# Reshaping a minibinder for a ubiquitin carboxyl-hydrolase

The surface this binder covers on its target, a ubiquitin carboxyl-hydrolase, is mostly helical and mixes hydrophobic side chains with positively charged ones. The binder has 63 residues in three helices.

Target sequence: MSDTKRKTGRPSKYSDEMAENICEKIANGRSLRSICAEDGMPTTSTVCKWLIENKEFSEQYARARDKQADYFAEEIIEIADSAEAESAAVAKAKLQIDARKWAASKIAPKKYGDKVEQQITGNLAIQADVKLSDLFLSDEE

Starting binder sequence: SELRRELEEFDYDAAARRERRQAERVARRLAGGDEELIEEFVEEALDAYEAEVMQLAVRAARE

The two are predicted to dock like this:
């Protein structure tokens, strides 16, 4: 059986079609991790390399990322609006909202994040140290 | 650039495993034994972390 390439099976090499596919899914709220888990898709490390090496892709991805942050912000509103008044449902909704606020603040910090002057530094190692407990407001007792 | 070099040496899988463990610890404190809620939070935390790394890659491409 031949592919569109006719020389190899299903390579995960860069192409304009792959770039468009990835960016469309990102814009529609898919996480890159879930996209990269699909058959025939590159790894997250490979996508990172493509973003560094291919300026056109990086610009397309940045636009898709901005749309994804807007998607998450809208989802937060929907979760809050649909939460039932029961204590357990409110606690679940709060946790879901806090996780999404954290995600949006990391994706589009100028729109959704508390500004931290350190984010200008490009601190790759510092981001692993983000304390998730700071994303949860004090639990209502 | 220095950012590009750091990204090429970055072990995403190891960092993601650390982030997952931390997210699980926090989620269990807040959600108790609700495994569905814990997993939902952990997945979103990992997705956000990944997006952050990719945002740095986009920045490196501009430099």
């Amino acid at each position: 059986m031949s592919d569109t390439k006719r020389k190899t099976g299903r390579p995960s090499k860069y192409s304009d079609e792959m770039a468009e596919n990835i960016c469309e899914k990102i814009a529609n709220g898919r996480s890159l991790r879930s996209i990269c888990a699909e058959d025939g898709m590159p790894t997250t490390s490979t996508v990172c390399k493509w973003l560094i090496e291919n300026k056109e892709f990086s610009e397309q991805y940045a636009r898709a990322r901005d749309k994804q942050a807007d998607y998450f912000a809208e989802e937060i509103i929907e979760i809050a609006d649909s939460a039932e008044a029961e204590s357990a449902a409110v606690a679940k909704a709060k946790l879901q909202i806090d996780a999404r606020k954290w995600a949006a603040s990391k994706i589009a910090p100028k729109k959704y994040g508390d500004k931290v002057e350190q984010q200008i530094t490009g601190n790759l190692a510092i981001q692993a140290d983000v304390k998730l407990s700071d994303l949860f407001l004090s639990d209502e007792e | 650039s220095e950012l590009r070099r750091e990204l090429e040496e970055f072990d995403y899988d190891a960092a993601a495993r650390r982030e997952r463990r931390q997210a699980e610890r926090v989620a269990r404190r807040l959600a108790g034994g609700d495994e569905e809620l814990i997993e939902e939070f952990v997945e979103e935390a990992l997705d956000a972390y990944e997006a952050e790394v990719m945002q740095l890659a986009v920045r490196a491409a501009r430099e």

Every structure and binding outcome here is predicted from a modelled interface rather than measured. Each mutant is compared with the parent sequence, meaning the best design so far, and its replacements carry forward only if it ranks higher. Residues belong to the binder unless marked as the target's.

## Mutant 1

Q: Will the target be bound less tightly after Tyr12→Gln and Ala60→Gly?

A: Yes, weaker binding is predicted. Tyr12, in helix 2, grazes target Thr44 and Ser45, while Ala60, in helix 3, has no stable partner. The mutant cannot be placed reliably on the target. Losing the ring or loosening a helix with glycine could be responsible.

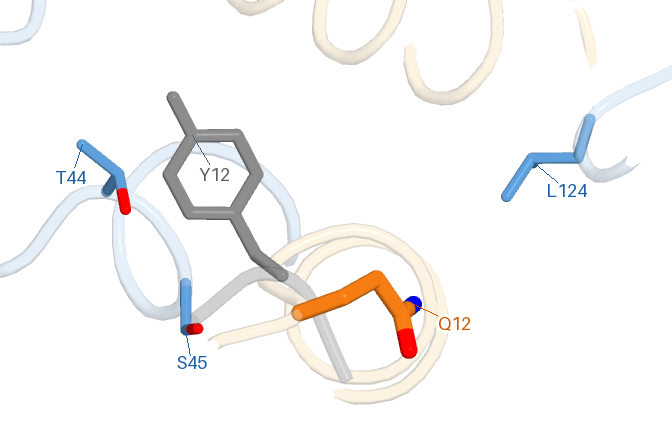
Tyr12→Gln laid onto the parent's pose, with the old side chain gray, the new one orange, and target Thr44, Ser45 and Leu124 blue. Dashes in these pictures mark polar contacts in a single prediction; the discussion ignores those that don't recur across predictions.

## Mutant 2

Q: Is Val58→Phe worth synthesizing if my goal is tighter binding?

A: No, it is predicted to bind far worse. Val58, in helix 3, nestles against target Leu51, Ser58 and Tyr61. With phenylalanine, no dependable binding arrangement emerges, perhaps because the ring is too large for that space.

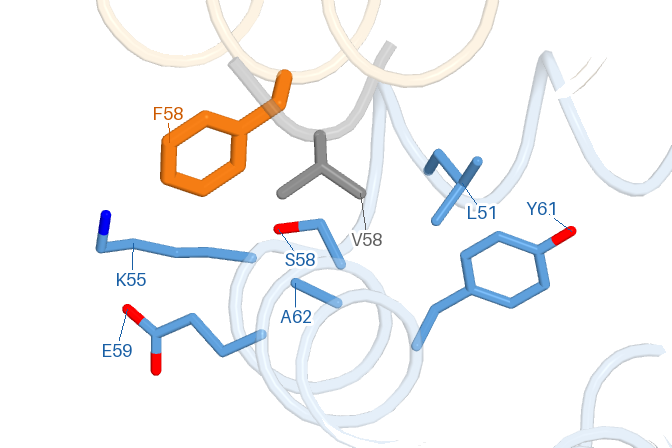
Val58→Phe with target Leu51, Ser58 and Tyr61.

## Mutant 3

Q: Would Leu37→Asp strengthen the binder's grip?

A: No, predicted binding stays roughly where it is. Leu37, in helix 3, lies against target Lys92 and Leu95. As the binder shifts, aspartate loses the leucine contact but forms a salt bridge with the lysine, plausibly an even trade.

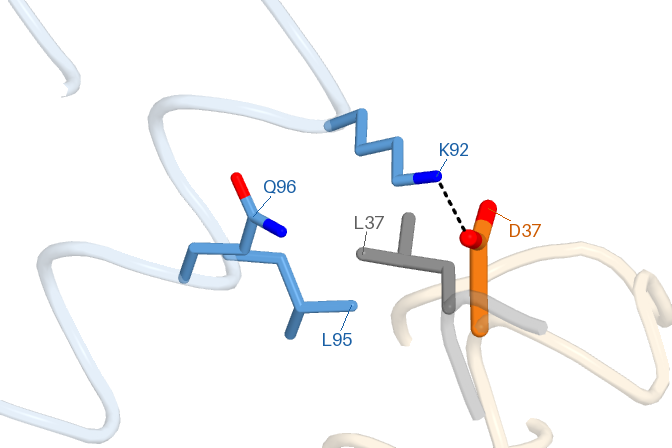
Leu37→Asp with target Lys92, Leu95 and Gln96.

## Mutant 4

Q: If the binder carried Tyr12→Thr, would its binding get stronger?

A: No, it is expected to weaken, and the mutant's placement is uncertain. This single replacement shows that position 12 matters in the models. Tyrosine's faint contact with target Thr44 and Ser45 hardly explains why, though its ring may support the binder's own fold.

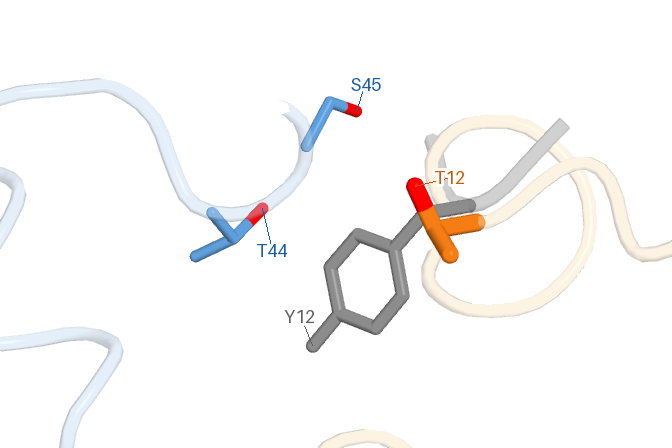
Tyr12→Thr laid onto the parent's pose, beside target Thr44 and Ser45.

## Mutant 5

Q: I only have budget for mutants that improve binding. Does Phe41→Val qualify?

A: It doesn't; computed binding is flat. Either side chain, on helix 3, meets target Leu95, so that contact seems not to need a ring. The binder shifts, settling Tyr12 against target Thr44, while Ala45 leaves target Trp102 and Asp47 loses its hydrogen bond to target Ser31.

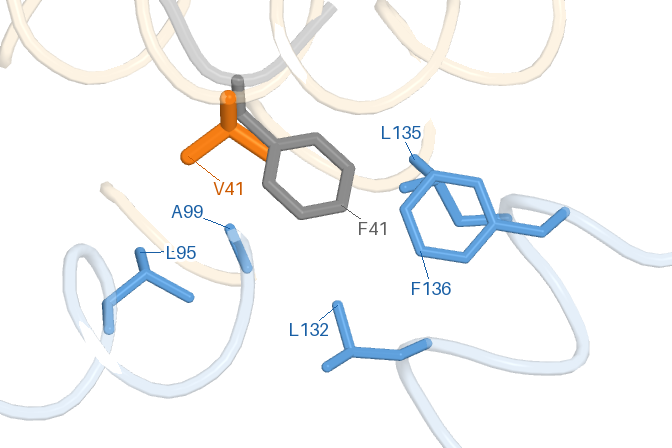
Phe41→Val with target Leu95, Ala99 and Leu135.

## Mutant 6

Q: If built, would a mutant with Glu52→Asp and Ala60→Val beat the parent sequence?

A: Probably not; they are predicted to be even. In helix 3, Asp52 exchanges packing against target Lys106 for a salt bridge to it, and Val60 just reaches target Ile52. The repositioned binder also pairs Glu36 with target Lys92 but separates Ala45 from target Trp102, with no apparent net benefit.

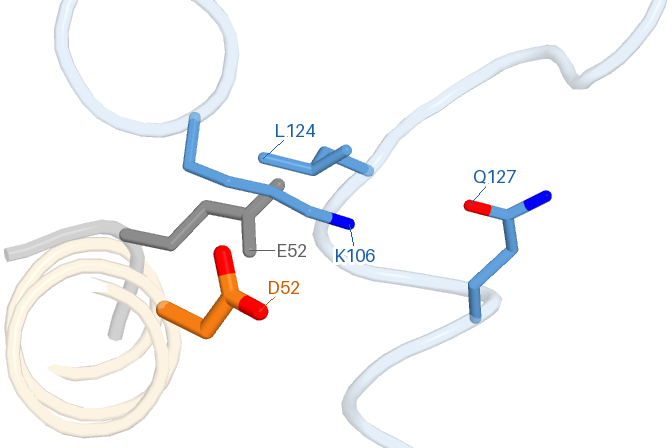
Glu52→Asp with target Lys106, Leu124 and Gln127.

## Mutant 7

Q: Will the target be held less tightly after Tyr12→Lys and Glu43→Asp?

A: Yes, the predicted hold is weaker, and the mutant has no trustworthy pose. Shortening Glu43, in helix 3, could strain its salt bridge to target Arg33. However, every mutant lacking Tyr12 falls behind, so that loss may suffice.

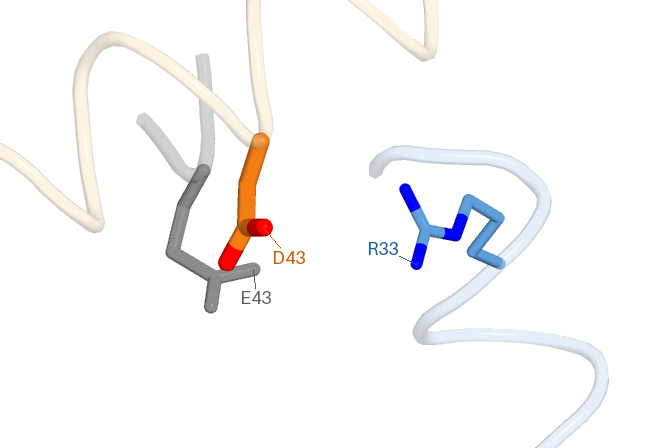
Glu43→Asp with target Arg33.

## Mutant 8

Q: Is Gln22→Ser worth making for tighter binding?

A: Probably not; modelled binding looks unchanged. Gln22, in helix 2, skims target Ala128, and after a shift serine skims target Phe136 instead. Arg29 gains a salt bridge to target Asp139, without any evident advantage.

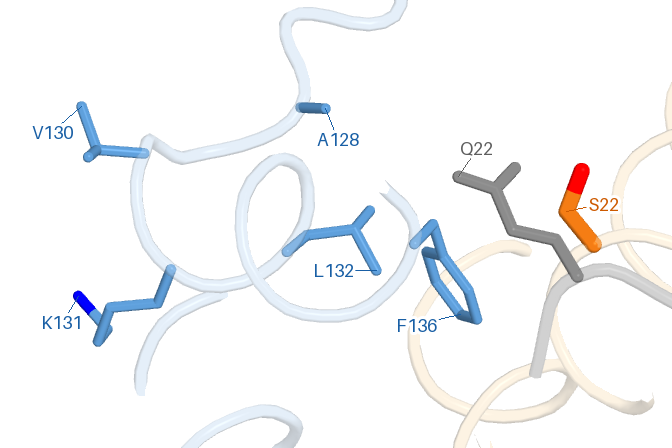
Gln22→Ser with target Ala128 and Phe136.

## Mutant 9

Q: Would Glu44→Trp with Asp47→Ser tighten the grip on the target?

A: No, the predicted grip is much the same. In helix 3, Glu44 touches target Ala99 and forms a salt bridge with target Arg100. In a shifted pose, tryptophan loses the bridge but also covers target Phe72 and Ala103. Ser47 gives up a hydrogen bond to target Ser31 and a salt bridge to target Arg33. Added packing may offset the polar losses.

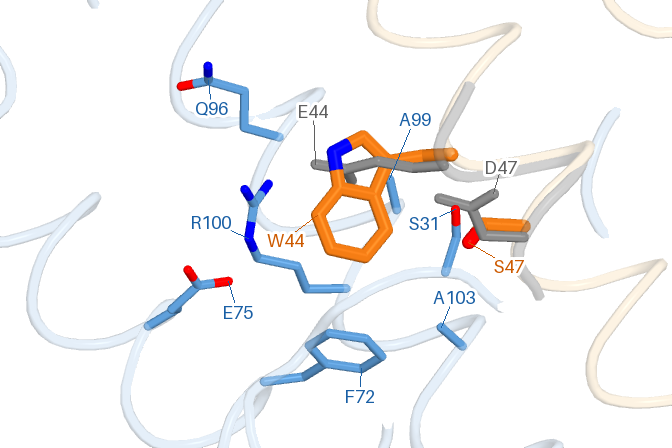
Glu44→Trp and Asp47→Ser with target Ser31, Phe72, Ala99, Arg100 and Ala103.

## Mutant 10

Q: If the binder carried Glu44→Tyr and Gln55→Tyr, would it bind more strongly?

A: No, binding is expected to stay about the same. The binder shifts, and Tyr44 covers the same patch as tryptophan, with a hydrogen bond to target Arg100 replacing the salt bridge. Further along helix 3, Tyr55 loses glutamine's slight contact with target Ile107. Gains and losses may again cancel.

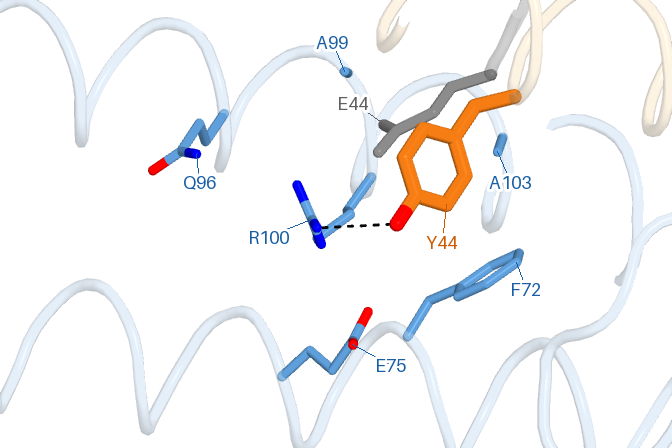
Glu44→Tyr with target Phe72, Ala99, Arg100 and Ala103.

## Mutant 11

Q: My budget covers only improved binders. Does Glu19→Gln with Arg59→Glu qualify?

A: It qualifies; predicted binding goes up, and both replacements enter the parent sequence. As the pose changes, position 19 in helix 2 goes from brushing target Trp102 to brushing target Gln127, Ala128 and Asp129. Position 59, in helix 3, has no lasting contact either way. These contacts explain little, though removing a negative charge near target Asp129 might help.

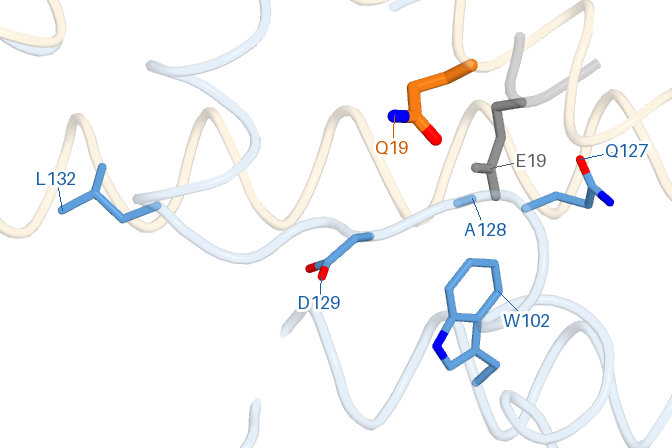
Glu19→Gln with target Trp102, Gln127, Ala128 and Asp129.

## Mutant 12

Q: Assuming it were built, would Asp13→Gln with Arg29→Lys outdo the parent sequence?

A: Probably not; their computed binding is level. Both positions lie in helix 2. Asp13 grazes target Thr44 and Ser45, and glutamine, after a shift, only the threonine. Neither side chain at 29 engages the target consistently, so little seems at stake.

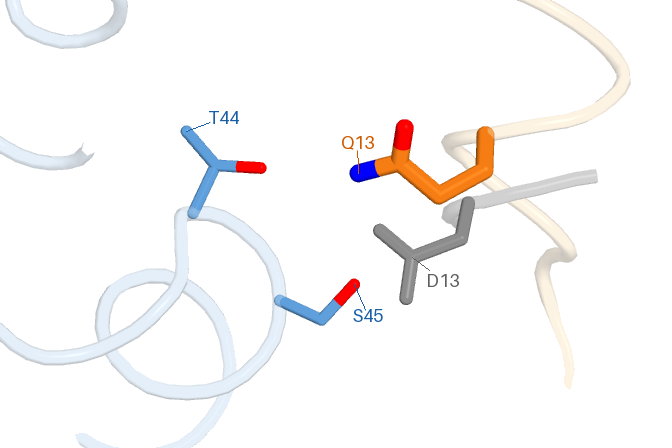
Asp13→Gln with target Thr44 and Ser45.

## Mutant 13

Q: Will the target be bound less tightly after Gln19→Arg and Phe41→Leu?

A: No, tighter binding is predicted, and both carry forward. Arg19 replaces glancing contacts with a hydrogen bond to the backbone of target Leu137. Leu41 keeps target Leu95 and swaps target Leu124 for Leu135. In the altered pose, Val26 meets target Asp134 and Leu135, and Arg29 meets target Val130. Closer engagement of the target's C-terminal stretch may explain the gain, but neither replacement can be credited alone.

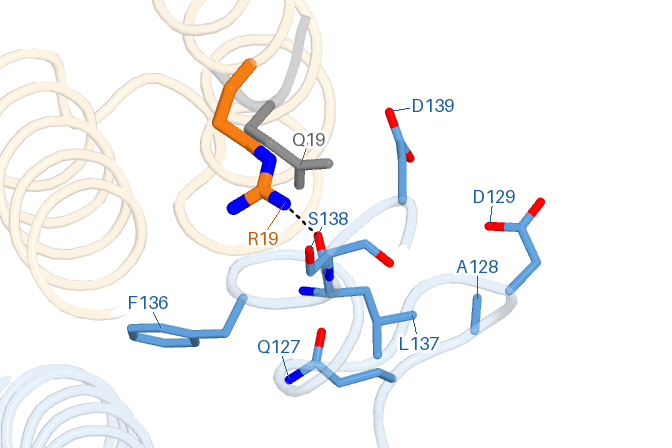
Gln19→Arg with target Asp129, Leu137 and Asp139.

## Mutant 14

Q: Does Glu50→Gln merit synthesis if I want tighter binding?

A: Probably not; predicted binding looks unchanged. In helix 3, glutamine preserves the packing against target Leu32 and Arg33 and the hydrogen bond to the latter's backbone, neither of which requires a charge. It adds a hydrogen bond to target Thr44, while Met54 loses contact with that residue.

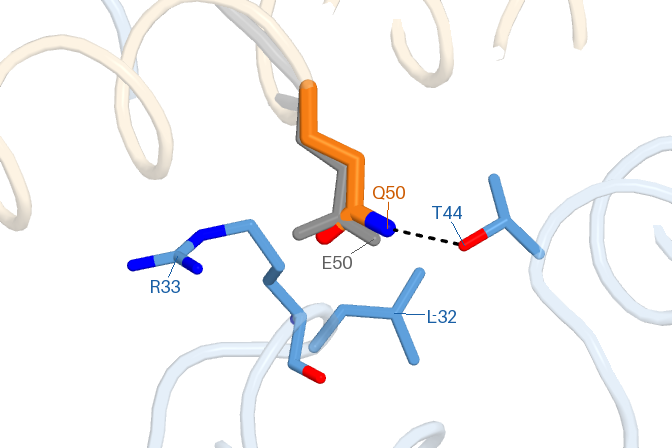
Glu50→Gln with target Leu32, Arg33 and Thr44.

## Mutant 15

Q: Would Leu7→Arg strengthen how the binder grips the target?

A: No, it weakens the modelled grip. Leu7, in helix 1, rests on target Ile52, whereas arginine finds no steady partner. Arg4 also loses its packing and backbone hydrogen bond there. A charged side chain appears poorly suited to replace this hydrophobic contact.

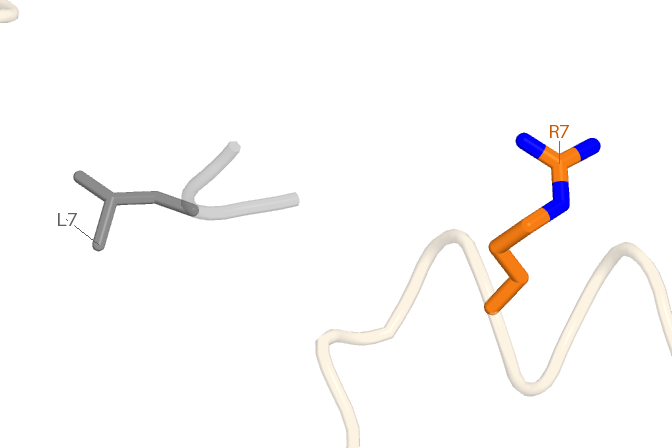
Leu7→Arg, with the parent binder laid onto the mutant's pose and no target residue near enough to draw.

## Mutant 16

Q: With Arg4→Lys and Ala57→Pro, would binding get stronger?

A: No, it is predicted to weaken. In helix 1, Lys4 still touches target Ile52 but lacks arginine's hydrogen bond to its backbone. Position 57 moves from target Leu51 to target Cys48 and Ile52, and proline may distort helix 3. Either replacement could be the cause.

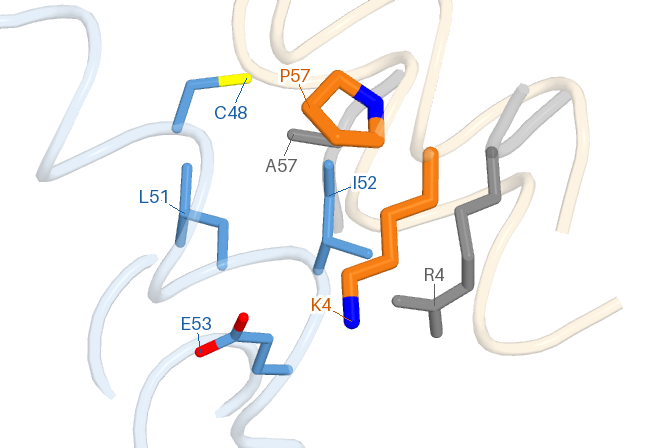
Ala57→Pro and Arg4→Lys with target Cys48, Leu51 and Ile52.

## Mutant 17

Q: I can only fund mutants that bind better. Does Arg4→Met with Ala23→Val qualify?

A: It doesn't; computed binding drops sharply. Met4 stays against target Ile52 but loses the backbone hydrogen bond. In helix 2, Val23 loses alanine's light touch on target Leu135. The binder shifts, parting Val26, Arg29 and Leu30 from target Asp134, Val130 and Leu132, respectively. Valine's bulk may displace this stretch, although its effect is not isolated.

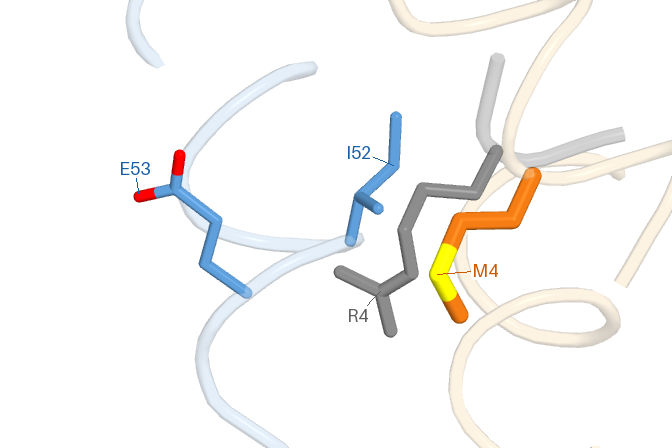
Arg4→Met with target Ile52 and Glu53.

## Mutant 18

Q: If built, would Glu44→Leu beat the parent sequence at binding?

A: Most likely, yes, according to the prediction, and it carries forward. Leucine gives up the salt bridge to target Arg100 but fits against target Phe72, Ala99, Arg100 and Ala103. Glu50 also gains a salt bridge to target Arg33. This largely nonpolar patch seems to suit leucine. Tryptophan and tyrosine reach the same residues without a gain, which could reflect their size, their accompanying replacements or their different parent sequence.

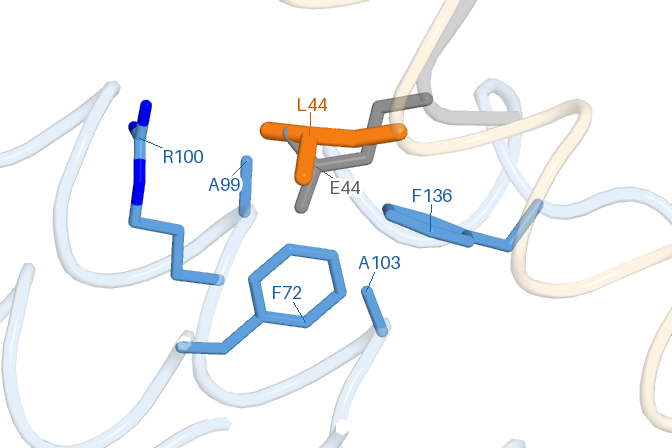
Glu44→Leu with target Phe72, Ala99, Arg100 and Ala103.

## Mutant 19

Q: Will the target be held less tightly after Glu40→Tyr and Ala45→Val?

A: Yes, far less tightly in the prediction. In helix 3, Glu40 makes a hydrogen bond to target Gln96 and a salt bridge to target Arg100. Tyrosine touches both but hydrogen-bonds only to the arginine. Val45 keeps target Phe136 and loses target Leu135. Leu41 also loses target Leu135, and Leu30 leaves target Val130 and Leu132. Lost charge pairing, crowding by valine, or both may be responsible.

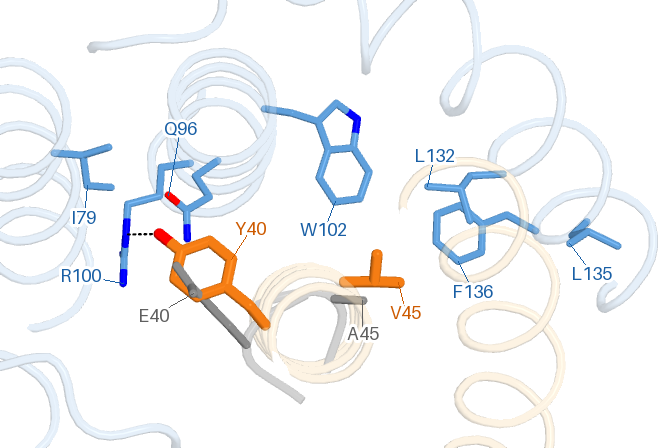
Glu40→Tyr and Ala45→Val with target Gln96, Arg100, Leu135 and Phe136.

## What this target wants from a binder

The best design overall is mutant 18, predicted to bind far better than the start, with a confidently modelled interface. It carries Glu19→Arg, Phe41→Leu, Glu44→Leu and Arg59→Glu.

Final binder sequence: SELRRELEEFDYDAAARRRRRQAERVARRLAGGDEELIEELVELALDAYEAEVMQLAVEAARE

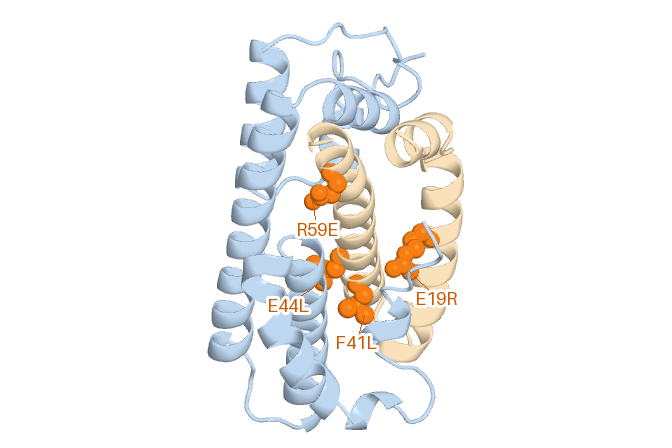
The final complex, with the target pale blue, the binder pale orange and side chains that differ from the start as orange spheres.

Helix 3 carries most of the interface. The predictions favor moderately sized hydrophobic side chains along it: Leu44 against target Phe72, Ala99 and Ala103, Val58 by target Ser58, and possibly Leu41 against target Leu95 and Leu135. Around them, Glu40 pairs with target Arg100, and Glu43, Asp47 and Glu50 with target Arg33, though glutamine is tolerated at 50.

On the other helices, the predictions favor Leu7 and probably Arg4 against target Ile52, and tyrosine at 12 by target Thr44. They also appear to reward holding the target's C-terminal stretch through Val26, Arg29 and Leu30. Arg19 and Glu59 arrive in paired replacements, so their individual value is unresolved.

The clearest things to avoid are a bulky ring at 58, arginine at 7 and loss of the ring at 12. Paired replacements also caution against proline at 57, tyrosine at 40, and enlarging Ala23 or Ala45 beside target Leu135.